# Design review: a nanobody against PHLPP2

The site considered here on human PH domain leucine-rich repeat-containing protein phosphatase 2 (PHLPP2) mixes nonpolar, polar and charged side chains across helices and loops. The chemical problem is to cover such a surface while compensating the polar groups that lose contact with water. All structures and binding effects described here are computed, not measured.

Target sequence: SHGLAEMAGQRNKLCVSALAMDSFAEGVGAVYGMFDGDRNEELPRLLQCTMADVLLEEVQQSTNDTVFMANTFLVSHRKLGMAGQKLGSSALLCYIRPDTADPASSFSLTVANVGTCQAVLCRGGKPVPLSKVFSLEQDPEEAQRVKDQKAIITEDNKVNGVTCCTRMLGCTYLYPWILPKPHISSTPLTIQDELLILGNKALWEHLSYTEAVNAVRHVQDPLAAAKKLCTLAQSYGCQDNVGAMVVYL

Starting nanobody (VHH): EVQLVESGGGLVKPGGSLRLSCAASGFTFSSYDMAWFRQAPGKEREFVSAIRSGGSTTYADSVKGRFTISRDNAKNSLYLQMNSLRAEDTAVYYCAADEYELYGTYAESYDYWGQGTLVTVSS

Backbone model:
């Protein structure tokens, strides 16, 4: 089960969207996603409506989680077409499926992301980050990649003066500096795995991973847990769109 | 610092041959999939050929039978032998590198790119 909260804050648009399917691929697995368009609501809505269908097709073509997750992102990026020419979106996708490769676990979790939405697993009461922050400030390897590809890094720490985010779906006019190729991680799930938290950039700018896990770990209702995270971020001064999803495992 | 440096481009008559090279540094070459792409003026960058770390190859339909991709892991080098060249092969040719095979024909799947080498096929 899951709970989702999305709050506009002081903005007149909600440019964060989410995808949640507790029963996916004829009930065999589950899919959860979060998308953040920063100042555009169009791309997060398109991704919310399309990415699960793309994933469904890709899992039928490969059993390798790196392959089907990466292909899901690349195909979704292409399907944005003209809408993704100058607009971009962070994308985070979490897929839970039966794990035939590990007889000690019945399920595995694969997390893929571009941008700044993040997934954090609560394992034995402790946060385990499963995604990567794609920003010039927080990822020196990405900063070096962009420089190696001859991008201009402006004084405000932005690629060609446009964005500090080095990967996203869309923004094709900034290719090859801004890439849609995701970071992908997988882990087998065990009884120590209590819950999964998905959040956009605004959430994680205001809450540490440890604080988020501690805030929701003993909350029985996942909707209340998600609302608590967003409310905490707002109490710490967040005025931006903030989204949180809590998934009980 | 990852670098890919192409060479071997030039002017050639239709029916002629050229061999392109790409010198790689800054990563474990033998573990990466490598590819050639090309871009004619005013057109999108298009796939030419790829060679996986394990040696298997893929070619665009427009170049099959005329172009041969190869790699030399000891020299950290990627090659493209281009035979029976046509005017429509005129383009800037780019070397690209990727840690895994994904959509091997989509430019977006490649992390690193060279600066390109110009091939002109003209009477």
């Amino acid at each position: 089960s899951h709970g989702l909260a999305e709050m506009a804050g002081q903005r007149n648009k909600l440019c964060v969207s989410a995808l949640a399917m507790d029963s996916f691929a004829e009930g065999v697995g589950a899919v959860y996603g979060m998308f953040d368009g920063d100042r555009n609501e169009e791309l997060p809505r398109l991704l919310q409506c399309t990415m699960a269908d793309v994933l469904l097709e890709e899992v039928q073509q490969s059993t390798n989680d790196t392959v089907f997750m990466a292909n899901t992102f690349l195909v979704s990026h292409r399907k944005l077409g003209m809408a993704g020419q100058k607009l971009g979106s962070s994308a985070l996708l979490c897929y839970i499926r039966p794990d035939t490769a590990d007889p000690a676990s019945s399920f595995s979790l694969t997390v893929a992301n571009v941008g700044t939405c993040q997934a954090v697993l609560c394992r034995g009461g402790k946060p385990v980050p499963l995604s990567k922050v794609f920003s010039l400030e927080q990822d020196p390897e990405e900063a070096q990649r962009v420089k190696d590809q001859k991008a201009i890094i402006t004084e405000d720490n932005k690629v060609n003066g446009v964005t500090c985010c080095t990967r996203m779906l869309g923004c094709t006019y900034l290719y090859p500096w801004i890439l849609p190729k995701p970071h992908i991680s997988s882990t087998p799930l065990t009884i120590q795995d209590e819950l999964l938290i998905l959040g956009n950039k605004a959430l994680w700018e205001h809450l540490s991973y440890t604080e988020a896990v501690n805030a929701v770990r003993h909350v029985q209702d996942p909707l209340a847990a998600a609302k608590k995270l967003c409310t905490l971020a707002q109490s710490y001064g967040c005025q931006d769109n903030v989204g949180a999803m809590v998934v009980y495992l | 610092e990852v670098q890919l440096v192409e060479s071997g481009g030039g002017l050639v008559k239709p029916g002629g041959s050229l061999r392109l090279s790409c010198a790689a540094s800054g990563f474990t070459f033998s573990s990466y999939d490598m590819a050639w792409f090309r871009q004619a003026p005013g057109k999108e960058r298009e796939f030419v050929s790829a060679i996986r770390s394990g040696g298997s190859t893929t070619y665009a339909d427009s170049v099959k039978g005329r172009f041969t991709i190869s790699r030399d892991n000891a020299k950290n080098s990627l090659y493209l032998q281009m035979n029976s060249l046509r005017a429509e092969d005129t383009a800037v040719y780019y070397c690209a590198a990727d840690e895994y095979e994904l959509y091997g024909t989509y430019a977006e799947s490649y992390d690193y790119w060279g600066q390109g080498t110009l091939v002109t096929v003209s009477s």

Numbering is sequential along each chain and follows no antibody scheme. Each variant is made from the best design so far, called the reference, and compared with it. The first reference is the starting nanobody, which has no reliable modelled placement on the target.

## 1. Ser31→Asp

This substitution adds a negative charge to CDR1, at a serine with no assignable contacts. Its predicted consequence for complex formation: no difference. The binder still lacks a dependable pose, and the starting design remains the reference.

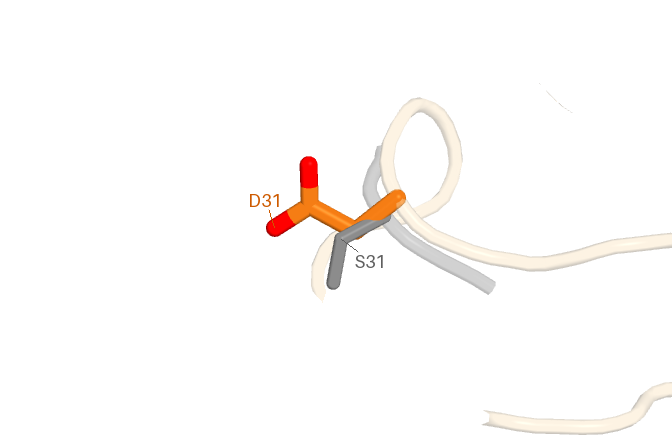
Ser31→Asp, with no target residue near enough to draw; close-ups show old side chains in gray, new ones in orange and target residues in blue. The close-ups each come from a single predicted structure, whose polar contacts are dashed; the description keeps to bonds found in a majority of the models.

## 2. Asp111→Gln/Tyr112→Val

The end of CDR3 loses a charge and an aromatic ring, neither with a known partner. The computed call: no difference. The variant is as poorly placed as the start and is set aside.

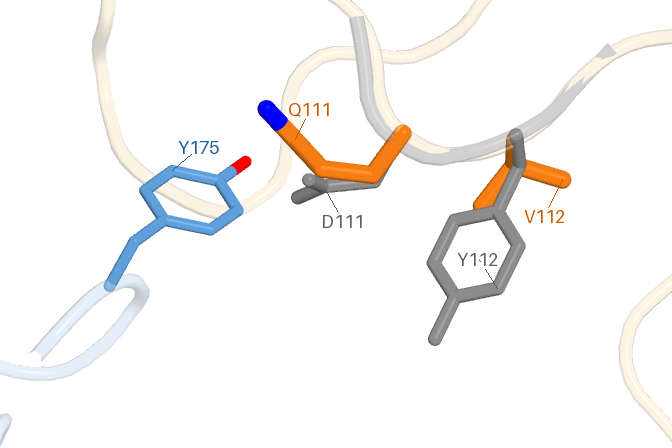
Asp111→Gln/Tyr112→Val with target Tyr175, the old binder overlaid on the new pose.

## 3. Thr57→Glu/Thr58→Glu

Two CDR2 threonines, also without assignable contacts, become acidic. Predicted outcome: a large gain of affinity. The binder now adopts a defined pose, yet neither glutamate touches the target consistently, so direct contacts do not explain the gain. This variant becomes the reference.

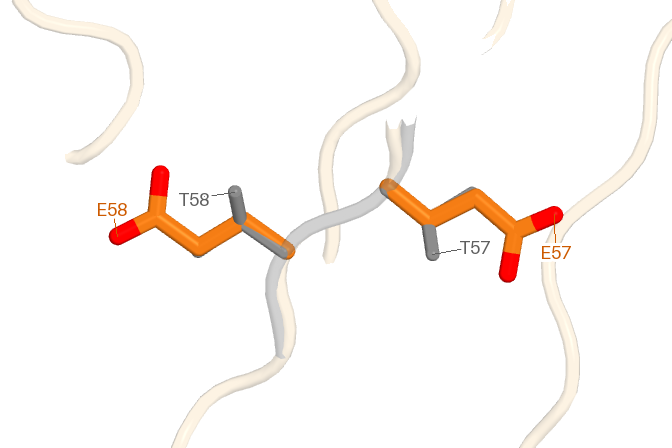
Thr57→Glu/Thr58→Glu, the old binder overlaid on the new pose, with no target residue in drawing range.

## 4. Phe27→Arg/Glu57→Thr/Glu58→Thr

Arginine enters CDR1 and both CDR2 threonines return; none of the replaced residues has a lasting target contact. The expected consequence for complex formation is a large loss. The pose becomes uncertain, plausibly because the previous gain is undone, although the arginine's share cannot be separated.

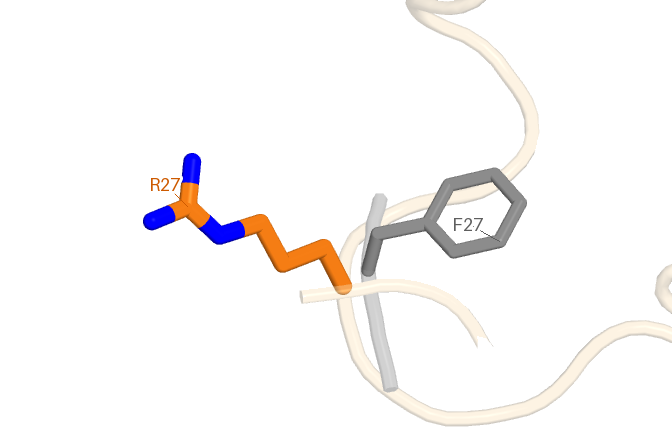
Phe27→Arg, the old binder overlaid on the new pose, with no target residue close enough to show.

## 5. Glu58→Thr

Only binder Glu58, which has no regular partner on the target, reverts. The computed call: probably worse, so the reference stands. Thr58 makes no lasting contact either, but a pose survives. Since this variant differs from the start only by Glu57, that glutamate appears sufficient to establish one.

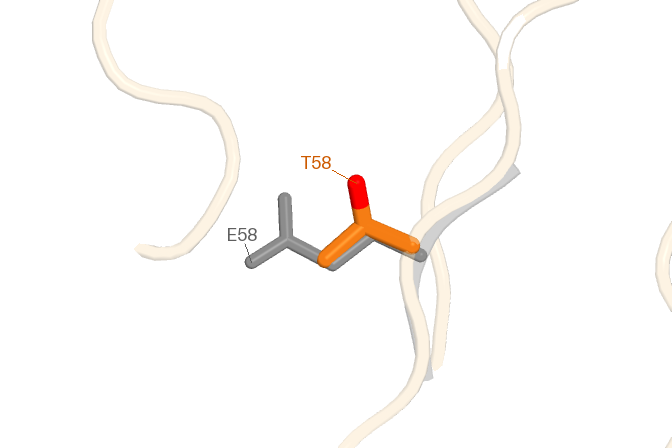
Binder Glu58→Thr, with no target residue in drawing range.

## 6. Tyr106→Glu/Ser109→Val/Asp111→Glu

In CDR3, Tyr106 lies against target Leu74, Val75 and Arg78. The Ser109 backbone hydrogen-bonds to target Lys181, while Asp111 rests against that lysine and forms a salt bridge with it. Predicted outcome: a large loss of affinity.

No reliable pose remains. A carboxylate is probably a poor replacement for a ring covering leucine and valine, though the other substitutions could also disturb the geometry around the lysine.

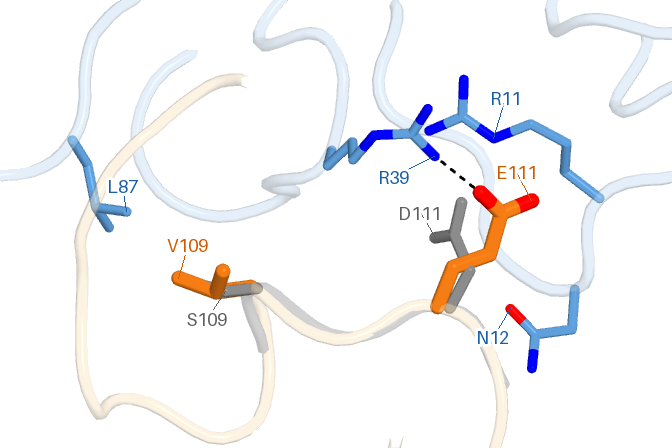
Ser109→Val/Asp111→Glu with target Arg11, Asn12, Arg39 and Leu87, the old binder overlaid on the new pose.

## 7. Glu57→Thr/Glu58→Thr/Tyr112→Arg

Both CDR2 glutamates revert and CDR3 gains an arginine, all at positions without persistent target contacts. The modelled consequence for complex formation is a large loss. As in variant 4, the pose disappears along with the glutamates, so little can be concluded about Arg112 itself.

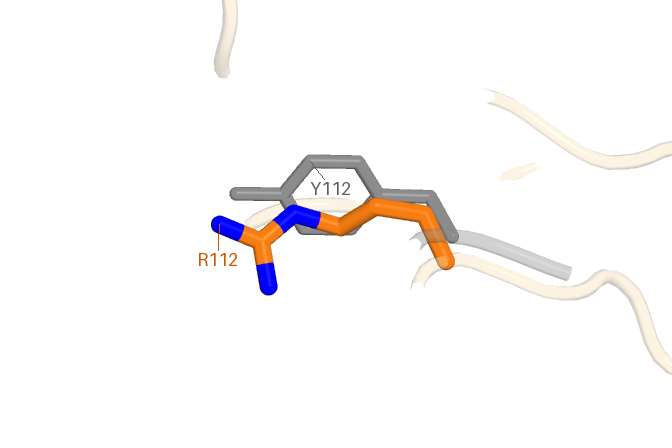
Tyr112→Arg, with no target residue near enough to draw.

## 8. Met34→Ala/Ser56→Asp/Glu58→Thr/Tyr112→Val

Side chains shrink in CDR1 and CDR3, and a CDR2 negative charge moves from position 58 to 56. None of the old residues engages the target steadily. The computed call: slightly better.

The new residues do not engage it either, so any effect is presumably indirect and cannot be credited to one substitution. All four carry forward in the new reference.

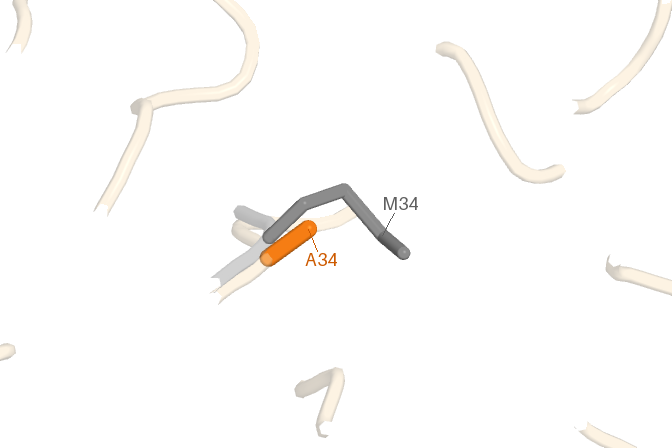
Met34→Ala, with no target residue close enough to show.

## 9. Glu101→Arg/Tyr106→Phe/Val112→Tyr

In CDR3, Glu101 grazes target Val67 and Asn71, Tyr106 rests on target Leu74 and Arg78, and Val112 has no regular partner. Predicted outcome: a large loss of affinity. The binder can no longer be placed with confidence. Charge reversal, hydroxyl removal and added bulk arrive together, and this variant alone cannot distinguish them.

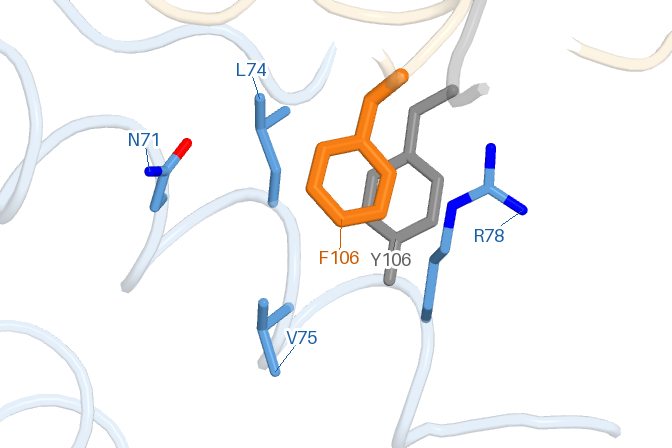
Tyr106→Phe with target Asn71, Leu74, Val75 and Arg78.

## 10. Asp98→Glu/Leu102→Thr/Thr105→Tyr/Tyr106→Gln

Binder Asp98 forms a salt bridge with target Lys181, and Leu102 nestles against target Val67, Ala70, Asn71 and Leu74. Further along CDR3, Thr105 brushes target Arg78, while Tyr106 covers that arginine and Leu74. The expected consequence for complex formation is a large loss.

The pose is lost. Making two large packing residues smaller and more polar likely leaves the helical surface poorly covered, although the longer acid and the new ring may contribute.

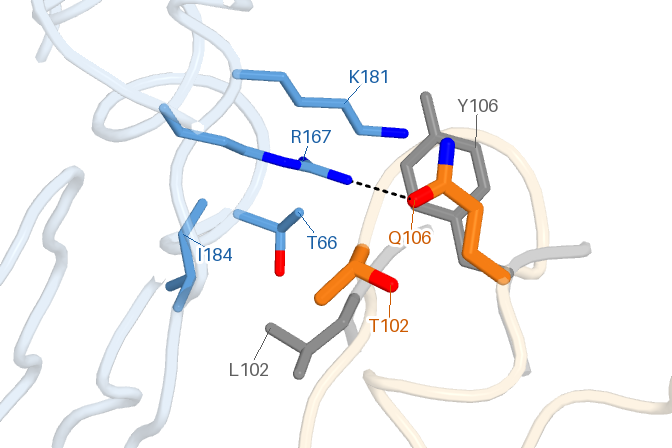
Leu102→Thr/Tyr106→Gln with target Thr66, Arg167, Lys181 and Ile184, the old binder overlaid on the new pose.

## 11. Leu102→Lys/Tyr103→His/Ser109→Lys

Binder Leu102 occupies the same largely nonpolar patch. Its neighbor Tyr103 lies against target Glu58, Asn71 and Val75, with a hydrogen bond to that glutamate and a backbone hydrogen bond to the asparagine. Ser109 holds target Lys181 through its backbone. The computed call: far worse.

No dependable pose emerges. Plausibly, one lysine brings charge onto a nonpolar surface, the other repels target Lys181, and histidine lacks tyrosine's reach, but none is tested alone.

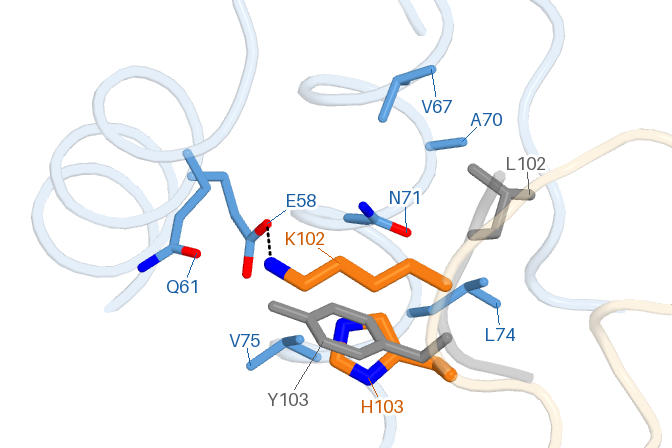
Leu102→Lys/Tyr103→His with target Glu58, Gln61, Val67, Ala70, Asn71, Leu74 and Val75.

## 12. Thr105→Glu/Val112→Tyr

Binder Thr105 only skims target Arg78, and Val112 has no lasting contact. Predicted outcome: a large loss of affinity. An acid near arginine might seem attractive, but the variant has no reliable pose, and the old contacts do not explain why. It shares the return of Tyr112 with variant 9.

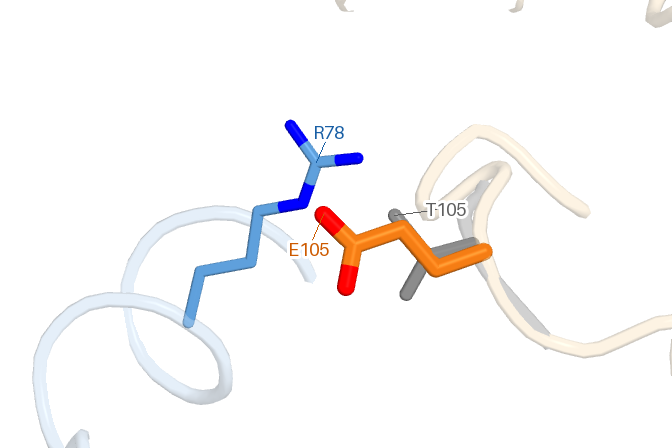
Thr105→Glu with target Arg78, the old binder overlaid on the new pose.

## 13. Asp56→Ser/Gly104→Asp/Tyr106→Phe/Ser109→Ala

Asp56 in CDR2 and Gly104 in CDR3 have no regular partners. Tyr106 sits on target Leu74 and Arg78, and the Ser109 backbone bonds to target Lys181. The modelled consequence for complex formation is a slight gain, and this variant becomes the reference.

Phe106 keeps both contacts and also meets target Val75, as tyrosine does in an earlier reference. Ala109 preserves the backbone bond, while Ser56 and Asp104 make no steady contact. Both hydroxyls thus seem dispensable, and Phe106 alone is unlikely to explain variant 9, though no single substitution can claim this gain.

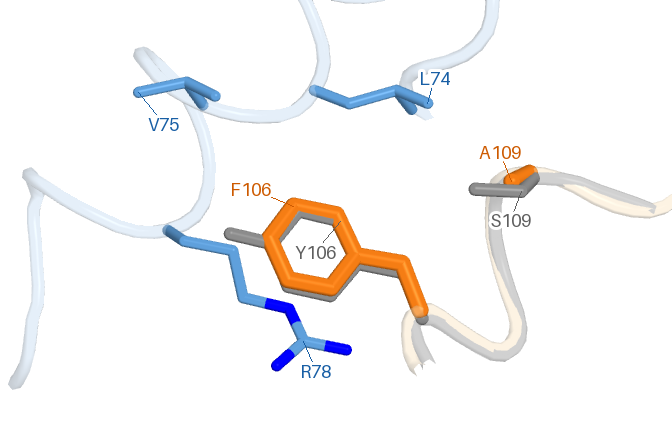
Tyr106→Phe/Ser109→Ala with target Leu74, Val75 and Arg78.

## 14. Ala50→Ile/Val112→Tyr

Larger side chains replace Ala50 in CDR2 and Val112 in CDR3, neither of which consistently touches the target. The computed call: far worse. The replacements also lack steady contacts, so the interface offers no explanation. Every variant restoring Tyr112 fares badly, which suggests an indirect effect on CDR3, but other substitutions always accompany it and variant 3 accommodates it.

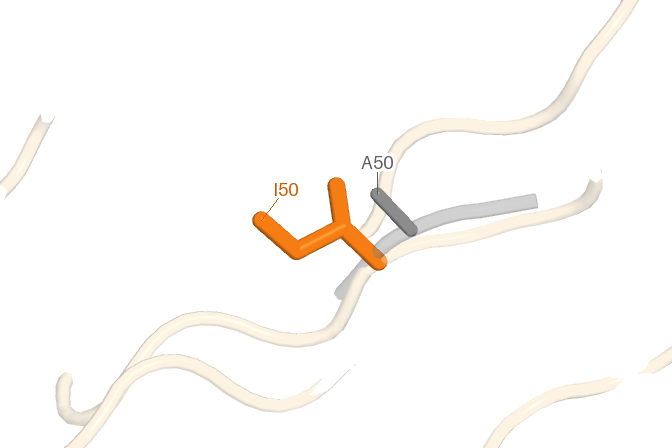
Ala50→Ile, with no target residue in drawing range.

## 15. Tyr100→Leu/Leu102→Ala

In CDR3, Tyr100 covers target Thr66 and Val67, while Leu102 fits against target Val67, Ala70 and Asn71. Predicted outcome: a large loss of affinity. Leu100 retains the tyrosine's partners, but Ala102 only grazes target Val67, Asn71 and Leu74. Thinner packing at 102 is the likely cause, although losing the ring at 100 may also matter.

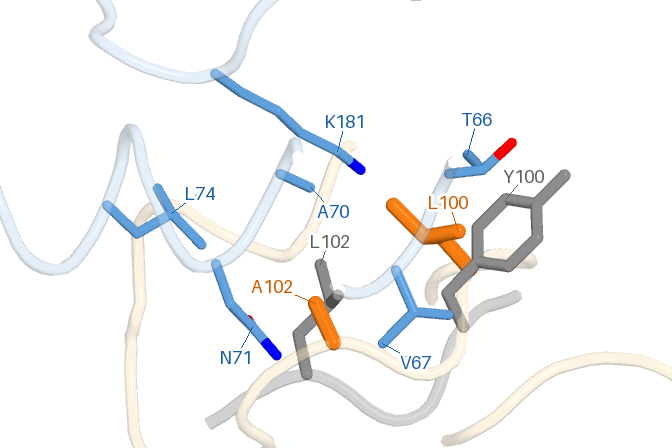
Tyr100→Leu/Leu102→Ala with target Thr66, Val67, Ala70, Asn71, Leu74 and Lys181.

## The resulting design

Variant 13 is the best overall, with a confidently modelled interface and far better predicted binding than the start. It carries Met34→Ala/Thr57→Glu/Gly104→Asp/Tyr106→Phe/Ser109→Ala/Tyr112→Val.

Final sequence: EVQLVESGGGLVKPGGSLRLSCAASGFTFSSYDAAWFRQAPGKEREFVSAIRSGGSETYADSVKGRFTISRDNAKNSLYLQMNSLRAEDTAVYYCAADEYELYDTFAEAYDVWGQGTLVTVSS

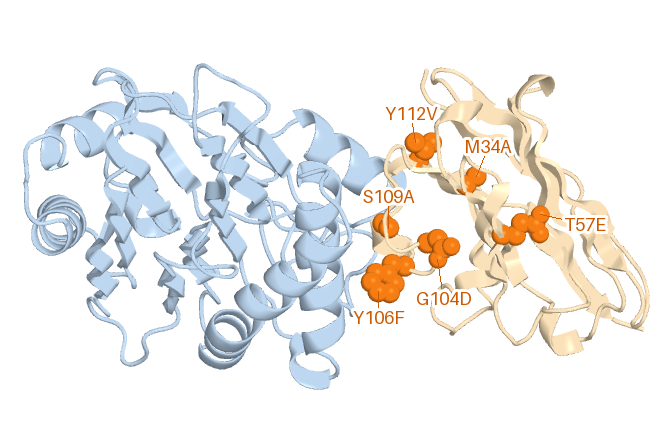
The final complex, with the target in pale blue, the binder in pale orange and side chains that differ from the start as orange spheres.

## What this target wants

The predictions favor an interface carried by CDR3, with substantial nonpolar side chains over the target's helices. Binder Tyr100 covers target Thr66 and Val67, Leu102 meets target Val67, Ala70 and Asn71, and an aromatic ring at 106 spans target Leu74, Val75 and Arg78. Binder Tyr103 combines packing with hydrogen bonds to target Glu58 and Asn71.

Beside this patch, the favored design pairs acids with the target's basic residues. Binder Asp98 and Asp111 form salt bridges with target Lys181. Binder Glu108, never varied, pairs with target Arg78 and lies against target His77, Tyr175 and Pro180. Position 109 bonds through its backbone, and a small serine or alanine serves there.

Away from the contacts, the predictions favor keeping binder Glu57 and, less certainly, Val112. They disfavor designs with small, polar or charged residues at 102, nonaromatic polar residues at 106, or larger side chains at 50, 105 and 109, and no variant adding arginine or lysine to CDR3 holds a pose. These cautions all come from combined substitutions, so each is provisional for any one position.